A tryptophan, with its broad indole ring, sits on a loop in the binding site of this target, a GrpB family protein from Deinococcus.

Target sequence: MTLGLKRGTVALRPSSAEYPALFEEERARVRQSLGALALDIQHVGSTSIPGLAGKPILDLAVGVQTSEQMDACTLPLQAIGYTAFGDREGWGEYFFAKGSDTRRTHYVHLLAISHPKWADYLLFRDVLRRRPDLRDQYGQIKAALAQAHAGNRTQYTAQKGLFVQRVLAEFAC

The binder is a nanobody (VHH), with this starting sequence: QLQLVESGGGLVQAGGSMRLSCAASSNFFGYIMGWHRQAPGKQRELVAKIELKWIGSADSVKGRFTISRDNTKNTVYLQMNSLKVEDTAVYYCAAFTSDPPKYYWGQGTQVTVSS

Predicted structure:
């Protein structure tokens, strides 16, 4: 199976050429369910970056016009198999997961288009798509973190955070 | 292994201010750091969080509470202004990572707001 990871585990898989088609399939389901509420639906996260190893779970960023519309998305997303993990309204981002506890396949990150994380999700993806050197650096950090133990996990977590922050700061428009 | 210790709680009059501190045993950059609270008889709820440059807060405290951090002191803060009686709760510091999902919790500090 191309997608799927047990809840609460970390396993990195090589990038799959199937990810773009799998994203378009789920984009269509989300679009159909949300209708006009979904202003944009973007493939984000590691599976959106060719050549980057990552968890075999598709991340979709779903943009709505205003934060007030976010609650209206919950029942439609549940109807197509998502579990809502919430965030209180006004936080700016709701999280949903599709799949069983033994096989998570899709994550939805729901937020207003105007939310700063919307642009940052896309910027990070787009930079790593066009910069194989940065993509490979990020891949190495993630691989180290996946193998980390208690003695060095904090170090690699900090390296990941610094890398993400540097990319977002350096390439901001 | 990451250990979190809260301080700064106590008794305060409504309308007052208080600053909570959370000292971490090691560098927490890259973690999602947050403050949660639990009022008597209620479920623990997220109050504010900080991840890299992104911050968020619950609607009930928006504009009144500010989360911040000092990475050189491995400390996270919650500045609480314009306190209300309904803010009375035990406040917990938390750190979270998503890969794999793991929470680290402090022991909690009591905040009591009198009318």
């Amino acid at each position: 199976m191309t997608l799927g990871l047990k809840r609460g585990t970390v396993a990195l898989r090589p990038s799959s050429a199937e990810y773009p088609a799998l994203f378009e399939e789920e984009r269509a389901r989300v679009r159909q369910s949300l209708g006009a509420l979904a202003l944009d639906i973007q493939h984000v996260g590691s599976t959106s970056i060719p050549g980057l190893a990552g968890k075999p779970i598709l991340d979709l960023a779903v943009g709505v016009q205003t934060s007030e519309q976010m609650d209206a998305c919950t029942l439609p997303l549940q109807a197509i198999g998502y579990t809502a993990f919430g965030d209180r309204e006004g936080w700016g981002e709701y999280f949903f997961a599709k799949g069983s506890d033994t096989r998570r396949t899709h994550y939805v990150h729901l937020l207003a288009i105007s939310h700063p994380k919307w642009a940052d999700y896309l910027l990070f993806r787009d930079v790593l798509r066009r910069r194989p050197d940065l993509r490979d650096q990020y891949g190495q950090i993630k691989a180290a973190l996946a193998q980390a133990h208690a003695g060095n996990r904090t170090q690699y977590t900090a390296q990941k955070g610094l890398f993400v922050q540097r990319v977002l700061a350096e390439f901001a428009c | 292994q990451l250990q979190l210790v809260e301080s700064g709680g106590g008794l305060v009059q409504a309308g007052g201010s208080m600053r909570l501190s959370c000292a971490a045993s090691s560098n927490f950059f890259g973690y999602i750091m947050g403050w949660h609270r639990q009022a008597p008889g209620k479920q623990r709820e997220l109050v504010a969080k900080i991840e890299l440059k992104w911050i968020g807060s619950a609607d009930s405290v928006k504009g009144r509470f500010t989360i911040s951090r000092d990475n050189t002191k491995n400390t996270v803060y919650l500045q609480m202004n314009s306190l209300k009686v309904e803010d009375t709760a035990v406040y917990y510091c938390a750190a979270f990572t998503s890969d794999p999902p793991k929470y680290y919790w402090g022991q909690g500090t009591q905040v009591t707001v009198s009318s």

That tryptophan is target Trp91. The site also includes strands carrying Phe95 and Tyr107, and helical stretches around Lys117 and from Arg153 to Leu168. Numbering is sequential along each chain and follows no antibody scheme. Each candidate carries binder substitutions and is compared with the incumbent, the best design so far. All structures and binding effects here come from computation, not experiment.

Problem: How does p.Phe29Trp + p.Tyr31Gly + p.Asp99Val compare with the start?

Solution: Predicted binding is reduced. In the starting CDR1, Phe29 lies against target Ala158, Gly161 and Leu162, and Tyr31 hydrogen-bonds to target Thr154. In CDR3, Asp99 forms salt bridges with target Lys55 and Lys160. The candidate enlarges one ring, deletes another and removes the charge. It has no reliable pose, and no single substitution can be blamed.

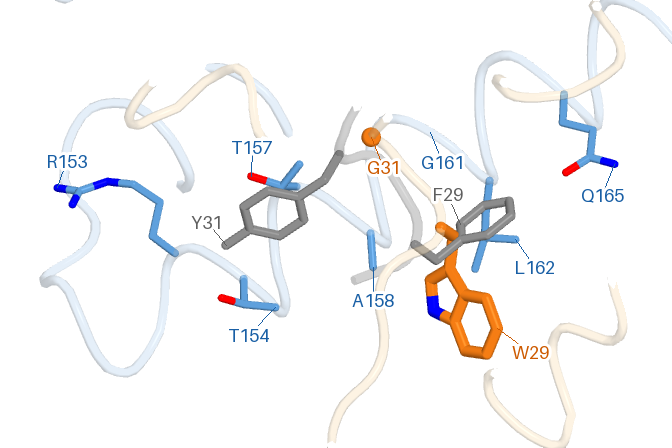
Binder p.Phe29Trp + p.Tyr31Gly beside target Thr154, Ala158 and Leu162, with old side chains gray, new ones orange and target residues blue. Dashes in these pictures mark polar contacts in a single prediction; a bond that most other predictions lack is treated as absent in the text.

Problem: What does p.Tyr31Phe do alone?

Solution: The modelled interaction gets weaker. Binder Tyr31 rests on target Thr154 and Thr157. Phenylalanine keeps the ring but lacks the hydroxyl, so losing the hydrogen bond to Thr154 may matter in this background, although the new pose is uncertain.

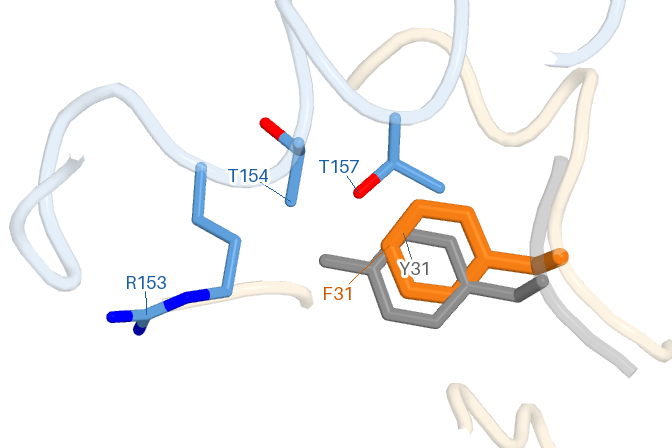
Binder p.Tyr31Phe with target Arg153, Thr154 and Thr157.

Problem: What about p.Tyr31Phe + p.Pro100Glu + p.Tyr103Trp?

Solution: The predicted effect is positive, and this becomes the incumbent. Binder Phe31 still rests on target Thr154 and Thr157. In CDR3, position 100 exchanges contact with target Val10 for Arg153, whose charge complements glutamate, and Asp99 gains a hydrogen bond to target Thr157. Binder Trp103 makes no steady contact here. Since p.Tyr31Phe alone is unfavorable, the benefit presumably involves one or both CDR3 substitutions.

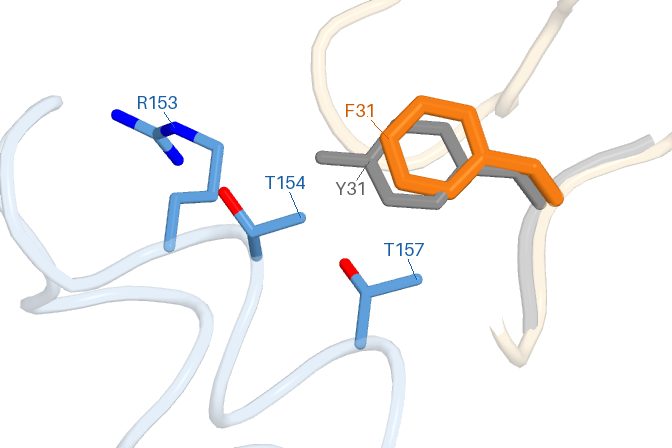
The p.Tyr31Phe substitution near target Arg153, Thr154 and Thr157.

Problem: How does p.Trp54Tyr + p.Ser57Tyr + p.Thr97Asp fare?

Solution: Predicted binding is essentially unchanged, so the incumbent stays. In CDR2, Tyr54 keeps the tryptophan's hydrogen bond to target Asp120 but no longer reaches Leu168, and Tyr57 finds no lasting partner. Binder Asp97 gains a salt bridge with target Arg153, while binder Glu51 comes near the like-charged target Glu89. Gains and losses may cancel.

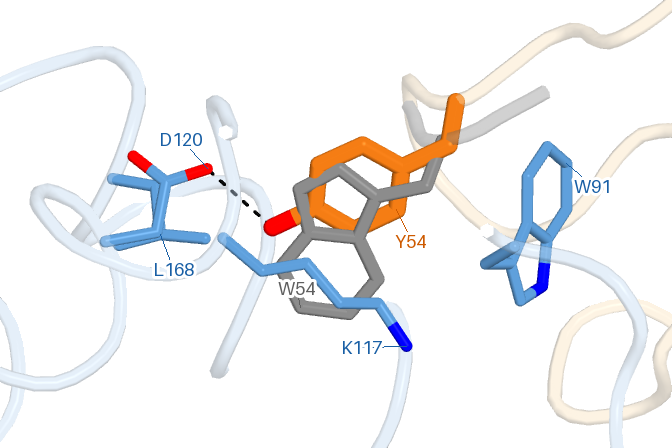
Binder p.Trp54Tyr with target Trp91, Lys117, Asp120 and Leu168.

Problem: What follows from p.Glu51Asp in CDR2?

Solution: It is expected to reduce affinity greatly. In the incumbent, binder Glu51 lies against target Trp91. Aspartate has the same charge but is one methylene shorter, which suggests that reach matters, though no dependable pose confirms this.

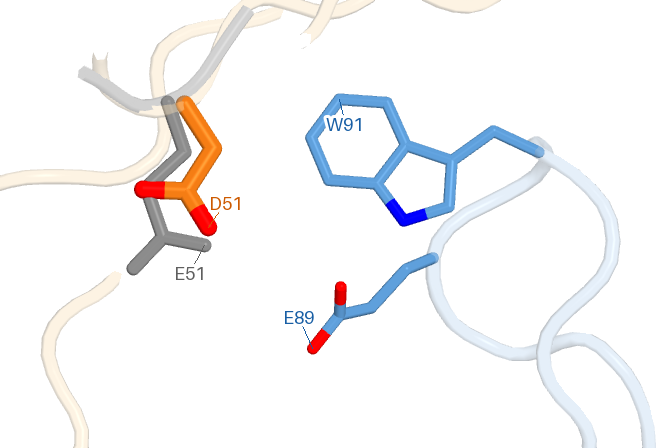
Binder p.Glu51Asp beside target Glu89 and Trp91.

Problem: What is the effect of p.Trp54Tyr + p.Gly56Glu + p.Pro101Leu?

Solution: The predicted effect is negative. Binder Trp54 contacts target Trp91, Lys117, Asp120 and Leu168, whereas binder Gly56 only grazes the surface and Pro101 has no steady partner. The candidate cannot be placed with confidence, so the contacts do not reveal which substitution is responsible.

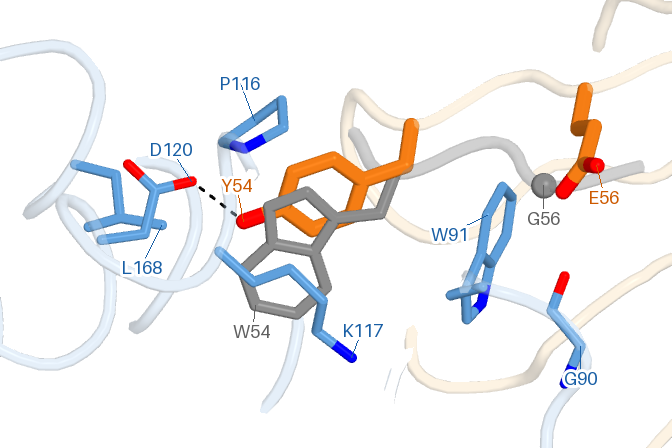
Binder p.Trp54Tyr + p.Gly56Glu with target Trp91, Lys117, Asp120 and Leu168.

Problem: What happens with p.Lys49Arg in CDR2?

Solution: Predicted binding is improved, and the substitution is carried forward. Like the lysine, binder Arg49 forms a salt bridge with target Glu89 and lies against Trp91, although the hydrogen bond to the Glu89 backbone goes. No new partner explains the gain; the flat guanidinium group may simply suit the indole ring better.

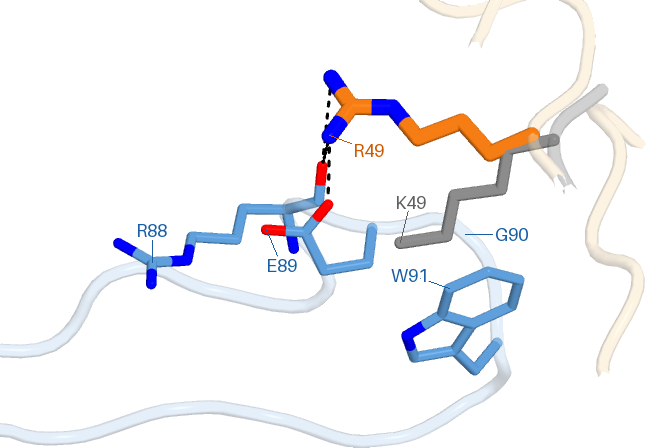
Binder p.Lys49Arg near target Glu89, Gly90 and Trp91.

Problem: How does CDR1 respond to p.Gly30Arg?

Solution: The modelled interaction gets much weaker. Binder Gly30 skims target Thr157 and Gly161. Arginine may be too bulky so close to this helix, or the loop may need glycine's backbone freedom. Without a trustworthy pose, both remain guesses.

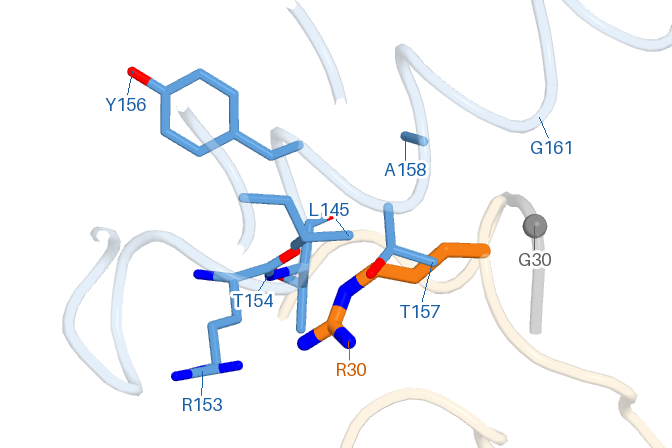
Binder p.Gly30Arg, laid onto the earlier design's pose, beside target Thr157, Ala158 and Gly161.

Problem: What does p.Gly56Glu do by itself?

Solution: It is expected to enhance affinity greatly, and it joins the incumbent. Where glycine only brushes target Gly90 and Trp91, binder Glu56 presses against Trp91 and His115 and hydrogen-bonds to the histidine. Its methylenes and carboxylate appear to suit this aromatic and polar patch. Elsewhere, binder Lys53 meets target Leu168, binder Ala58 meets target Trp91, and binder Thr97 hydrogen-bonds to target Thr157. The earlier setback with this substitution therefore probably reflects its companions or the different background.

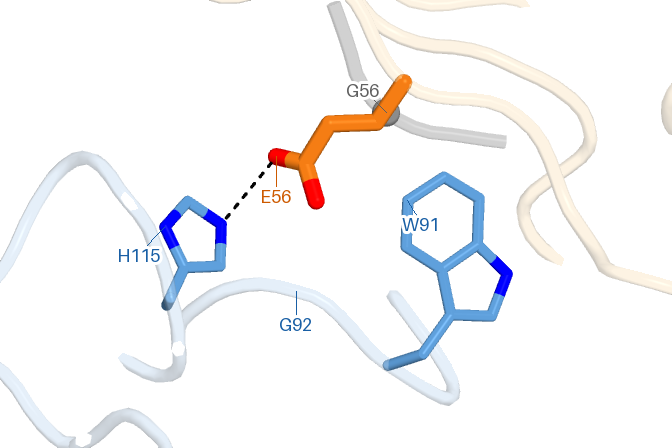
Binder p.Gly56Glu with target Trp91, Gly92 and His115, the old binder laid onto the new pose.

Problem: Where does p.Asn27Tyr + p.Glu100Asp + p.Pro101Leu stand?

Solution: Predicted binding is sharply reduced. Binder Asn27 is peripheral, but in this incumbent Glu100 pairs its backbone with that of target Gly8 and touches Arg153. Binder Pro101 now nestles among target Arg7, Phe85, Phe95 and Tyr107. Replacing its rigid ring could reshape CDR3, but the pose is unresolved and the three effects cannot be separated.

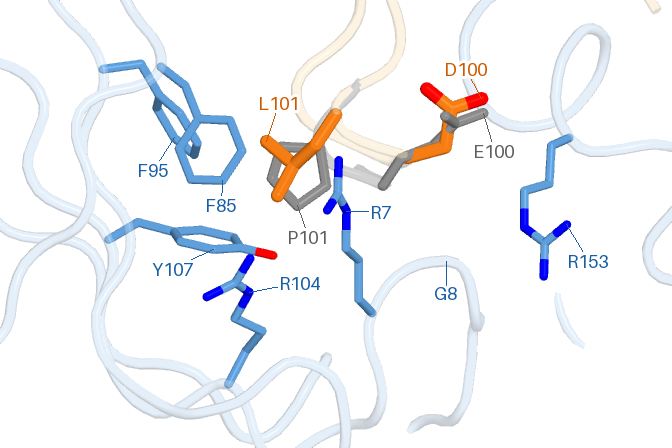
Binder p.Glu100Asp + p.Pro101Leu with target Arg7, Gly8, Phe85, Phe95, Tyr107 and Arg153.

Problem: What comes of p.Trp103Tyr, which restores the starting residue?

Solution: The predicted effect is strongly negative. Binder Trp103 now hydrogen-bonds to the backbone of target Phe85. Tyrosine can also donate a hydrogen bond, but from a different position on a smaller ring, so the indole's geometry may matter. No convincing pose emerges.

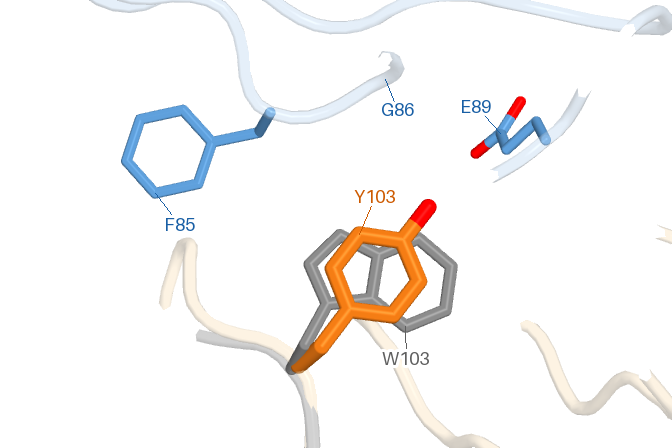
Binder p.Trp103Tyr, laid onto the earlier design's pose, near target Phe85, Gly86 and Glu89.

Problem: How does p.Trp54Arg compare with the incumbent?

Solution: The modelled interaction becomes far weaker. Binder Trp54 spreads across target Pro116, Lys117, Asp120 and Leu168 and hydrogen-bonds to Asp120. Arginine could in principle pair with that aspartate, but it gives up the broad nonpolar face and may repel the lysine. Its actual placement is uncertain.

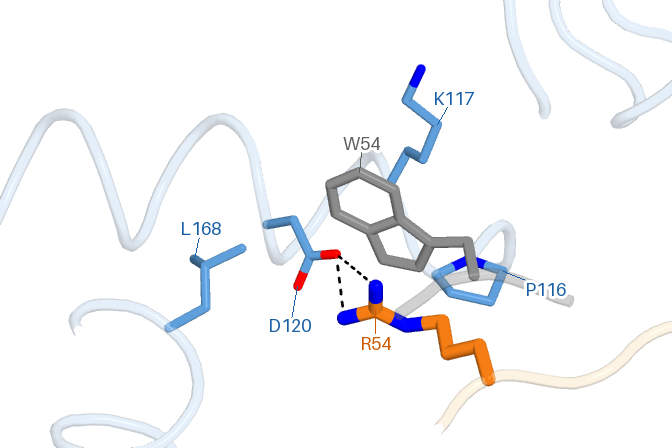
Binder p.Trp54Arg among target Pro116, Lys117, Asp120 and Leu168.

Problem: What results from p.Ala58Phe + p.Asp99Glu + p.Glu100Gln?

Solution: The combination is expected to reduce affinity markedly. Binder Ala58 sits against target Trp91, where a ring might crowd. Binder Asp99 bridges target Lys55 and Lys160, a spacing that a longer acid might miss, and Gln100 would offer no charge to target Arg153. Any of these could contribute, and the candidate has no well-defined pose.

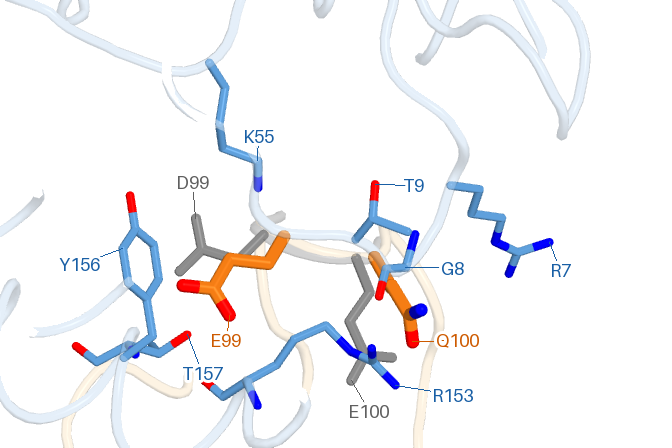
Binder p.Asp99Glu + p.Glu100Gln, laid onto the earlier design's pose, with target Gly8, Lys55, Arg153 and Thr157.

Problem: What does p.Phe96Met do in CDR3?

Solution: Predicted binding is greatly reduced. Binder Phe96 forms an aromatic cluster with target Phe85 and Phe95. Methionine is hydrophobic too, but flexible and ringless, so shape probably counts here. The model cannot place this candidate reliably.

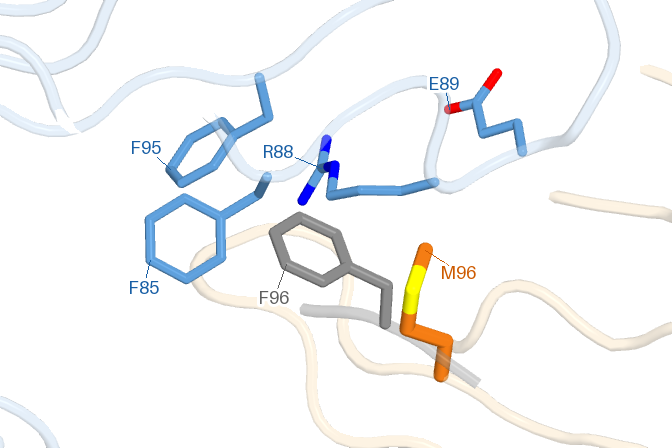
Binder p.Phe96Met beside target Phe85 and Phe95.

Problem: And p.Trp103Ile?

Solution: Its predicted effect is large and negative. An isoleucine side chain cannot replace the hydrogen bond from binder Trp103 to the target Phe85 backbone, and the bound arrangement is unclear. Together with the tyrosine result, this suggests that neither a hydrophobic nor a merely aromatic residue is enough.

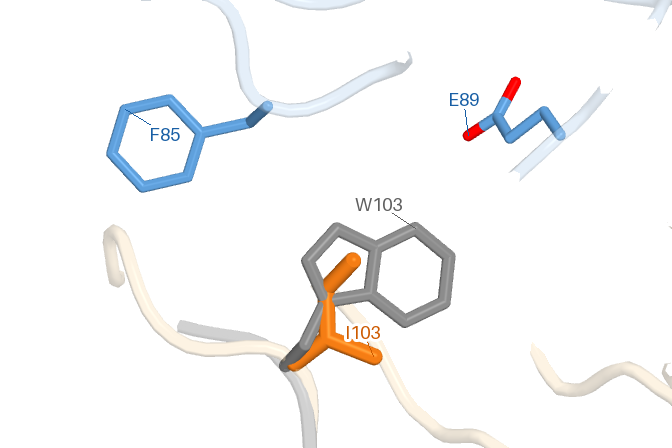
Binder p.Trp103Ile, laid onto the earlier design's pose, near target Phe85 and Glu89.

Problem: How does p.Ser98Asn + p.Asp99Ser + p.Glu100Asp fare?

Solution: The modelled interaction gets much weaker. Binder Asn98 adds contact with target His109, and binder Asp100 forms a salt bridge with target Arg153. However, binder Ser99 keeps only a backbone hydrogen bond to target Lys55, losing the salt bridges to Lys55 and Lys160 and the contacts with Tyr156 and Thr157. Binder Thr97 also loses its bond to target Thr157, and binder Pro101 its packing against target Arg7. Removing the charge at position 99 is a plausible cause, though it is not tested alone.

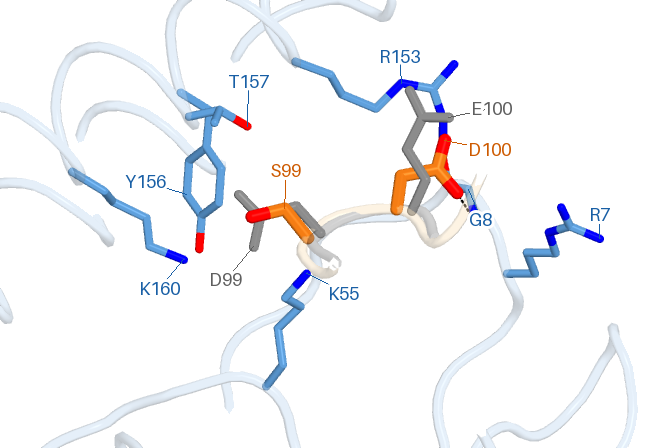
Binder p.Asp99Ser + p.Glu100Asp with target Gly8, Lys55, Arg153 and Lys160.

Problem: What is the effect of p.Phe31Leu?

Solution: It is expected to reduce affinity substantially. Binder Leu31 keeps the contacts with target Thr154 and Thr157 and adds Ala158, but its surroundings shift. Binder Phe29 loses its packing and backbone hydrogen bond with target Ala158, the bond passing to binder Gly30. Binder Arg49 loses the salt bridge it now makes with target Glu93. New hydrogen bonds to target Gln155 and Tyr107 apparently do not compensate, so the ring may help position CDR1 along the helix.

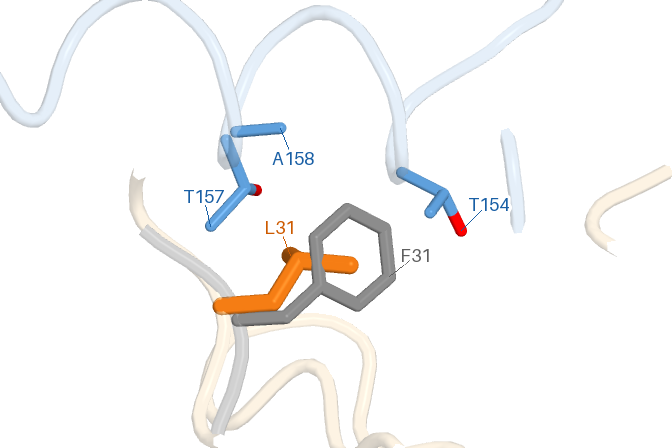
Binder p.Phe31Leu with target Thr154, Thr157 and Ala158.

Problem: What happens with p.Asn27Leu + p.Phe31His + p.Leu52Arg?

Solution: Predicted binding is severely reduced. Binder Asn27 hardly meets the target, but Phe31 rests on target Thr154 and Thr157, and binder Leu52 on target Gly161 and Val164. More polar side chains may suit this helix face poorly, though no firm pose is available to apportion the loss.

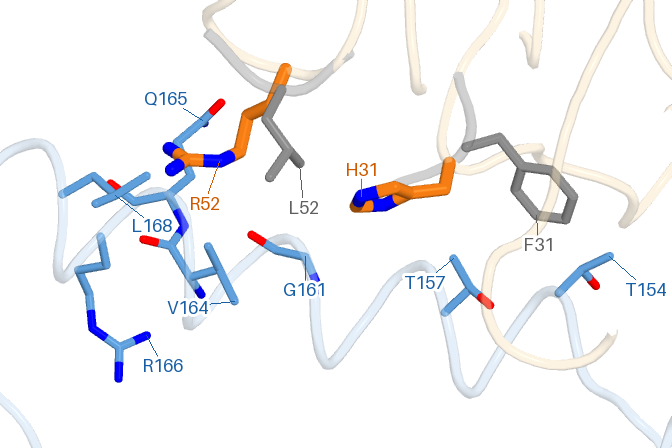
Binder p.Phe31His + p.Leu52Arg, laid onto the earlier design's pose, with target Thr154, Thr157, Gly161 and Val164.

The highest-ranked design of the series carries p.Tyr31Phe + p.Lys49Arg + p.Gly56Glu + p.Pro100Glu + p.Tyr103Trp. Its predicted binding is greatly improved over the start, and its interface is modelled with confidence.

Final sequence: QLQLVESGGGLVQAGGSMRLSCAASSNFFGFIMGWHRQAPGKQRELVARIELKWIESADSVKGRFTISRDNTKNTVYLQMNSLKVEDTAVYYCAAFTSDEPKWYWGQGTQVTVSS

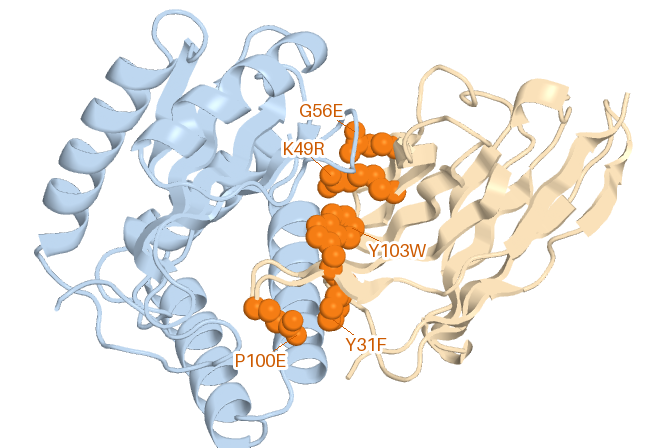
The whole final complex, with the target pale blue, the binder pale orange and the side chains that differ from the start as orange spheres.

The predictions favor a binder that engages this target with all three CDRs. Along the helix carrying target Thr157, they favor nonpolar packing from binder Phe29, Phe31 and Leu52, with glycine kept at 30. Around target Trp91, His115 and Lys117, they favor long charged side chains, arginine at binder position 49 and glutamate at 51 and 56, along with tryptophan at 54 to reach target Asp120 and Leu168.

In CDR3, the preferred design sets Phe96 and Pro101 against the target's aromatic patch, Asp99 between the target's lysines, Glu100 beside target Arg153, and Trp103 at the backbone of target Phe85. Support for binder positions 29, 52 and 99 to 101 is less direct, because they change only in combinations.

The predictions argue against arginine at binder positions 30 and 54, shortening Glu51, and trading the rings at 31, 96 or 103 for aliphatic chains. Even tyrosine is a poor stand-in at 103, so matching chemical class appears insufficient unless length and shape also fit.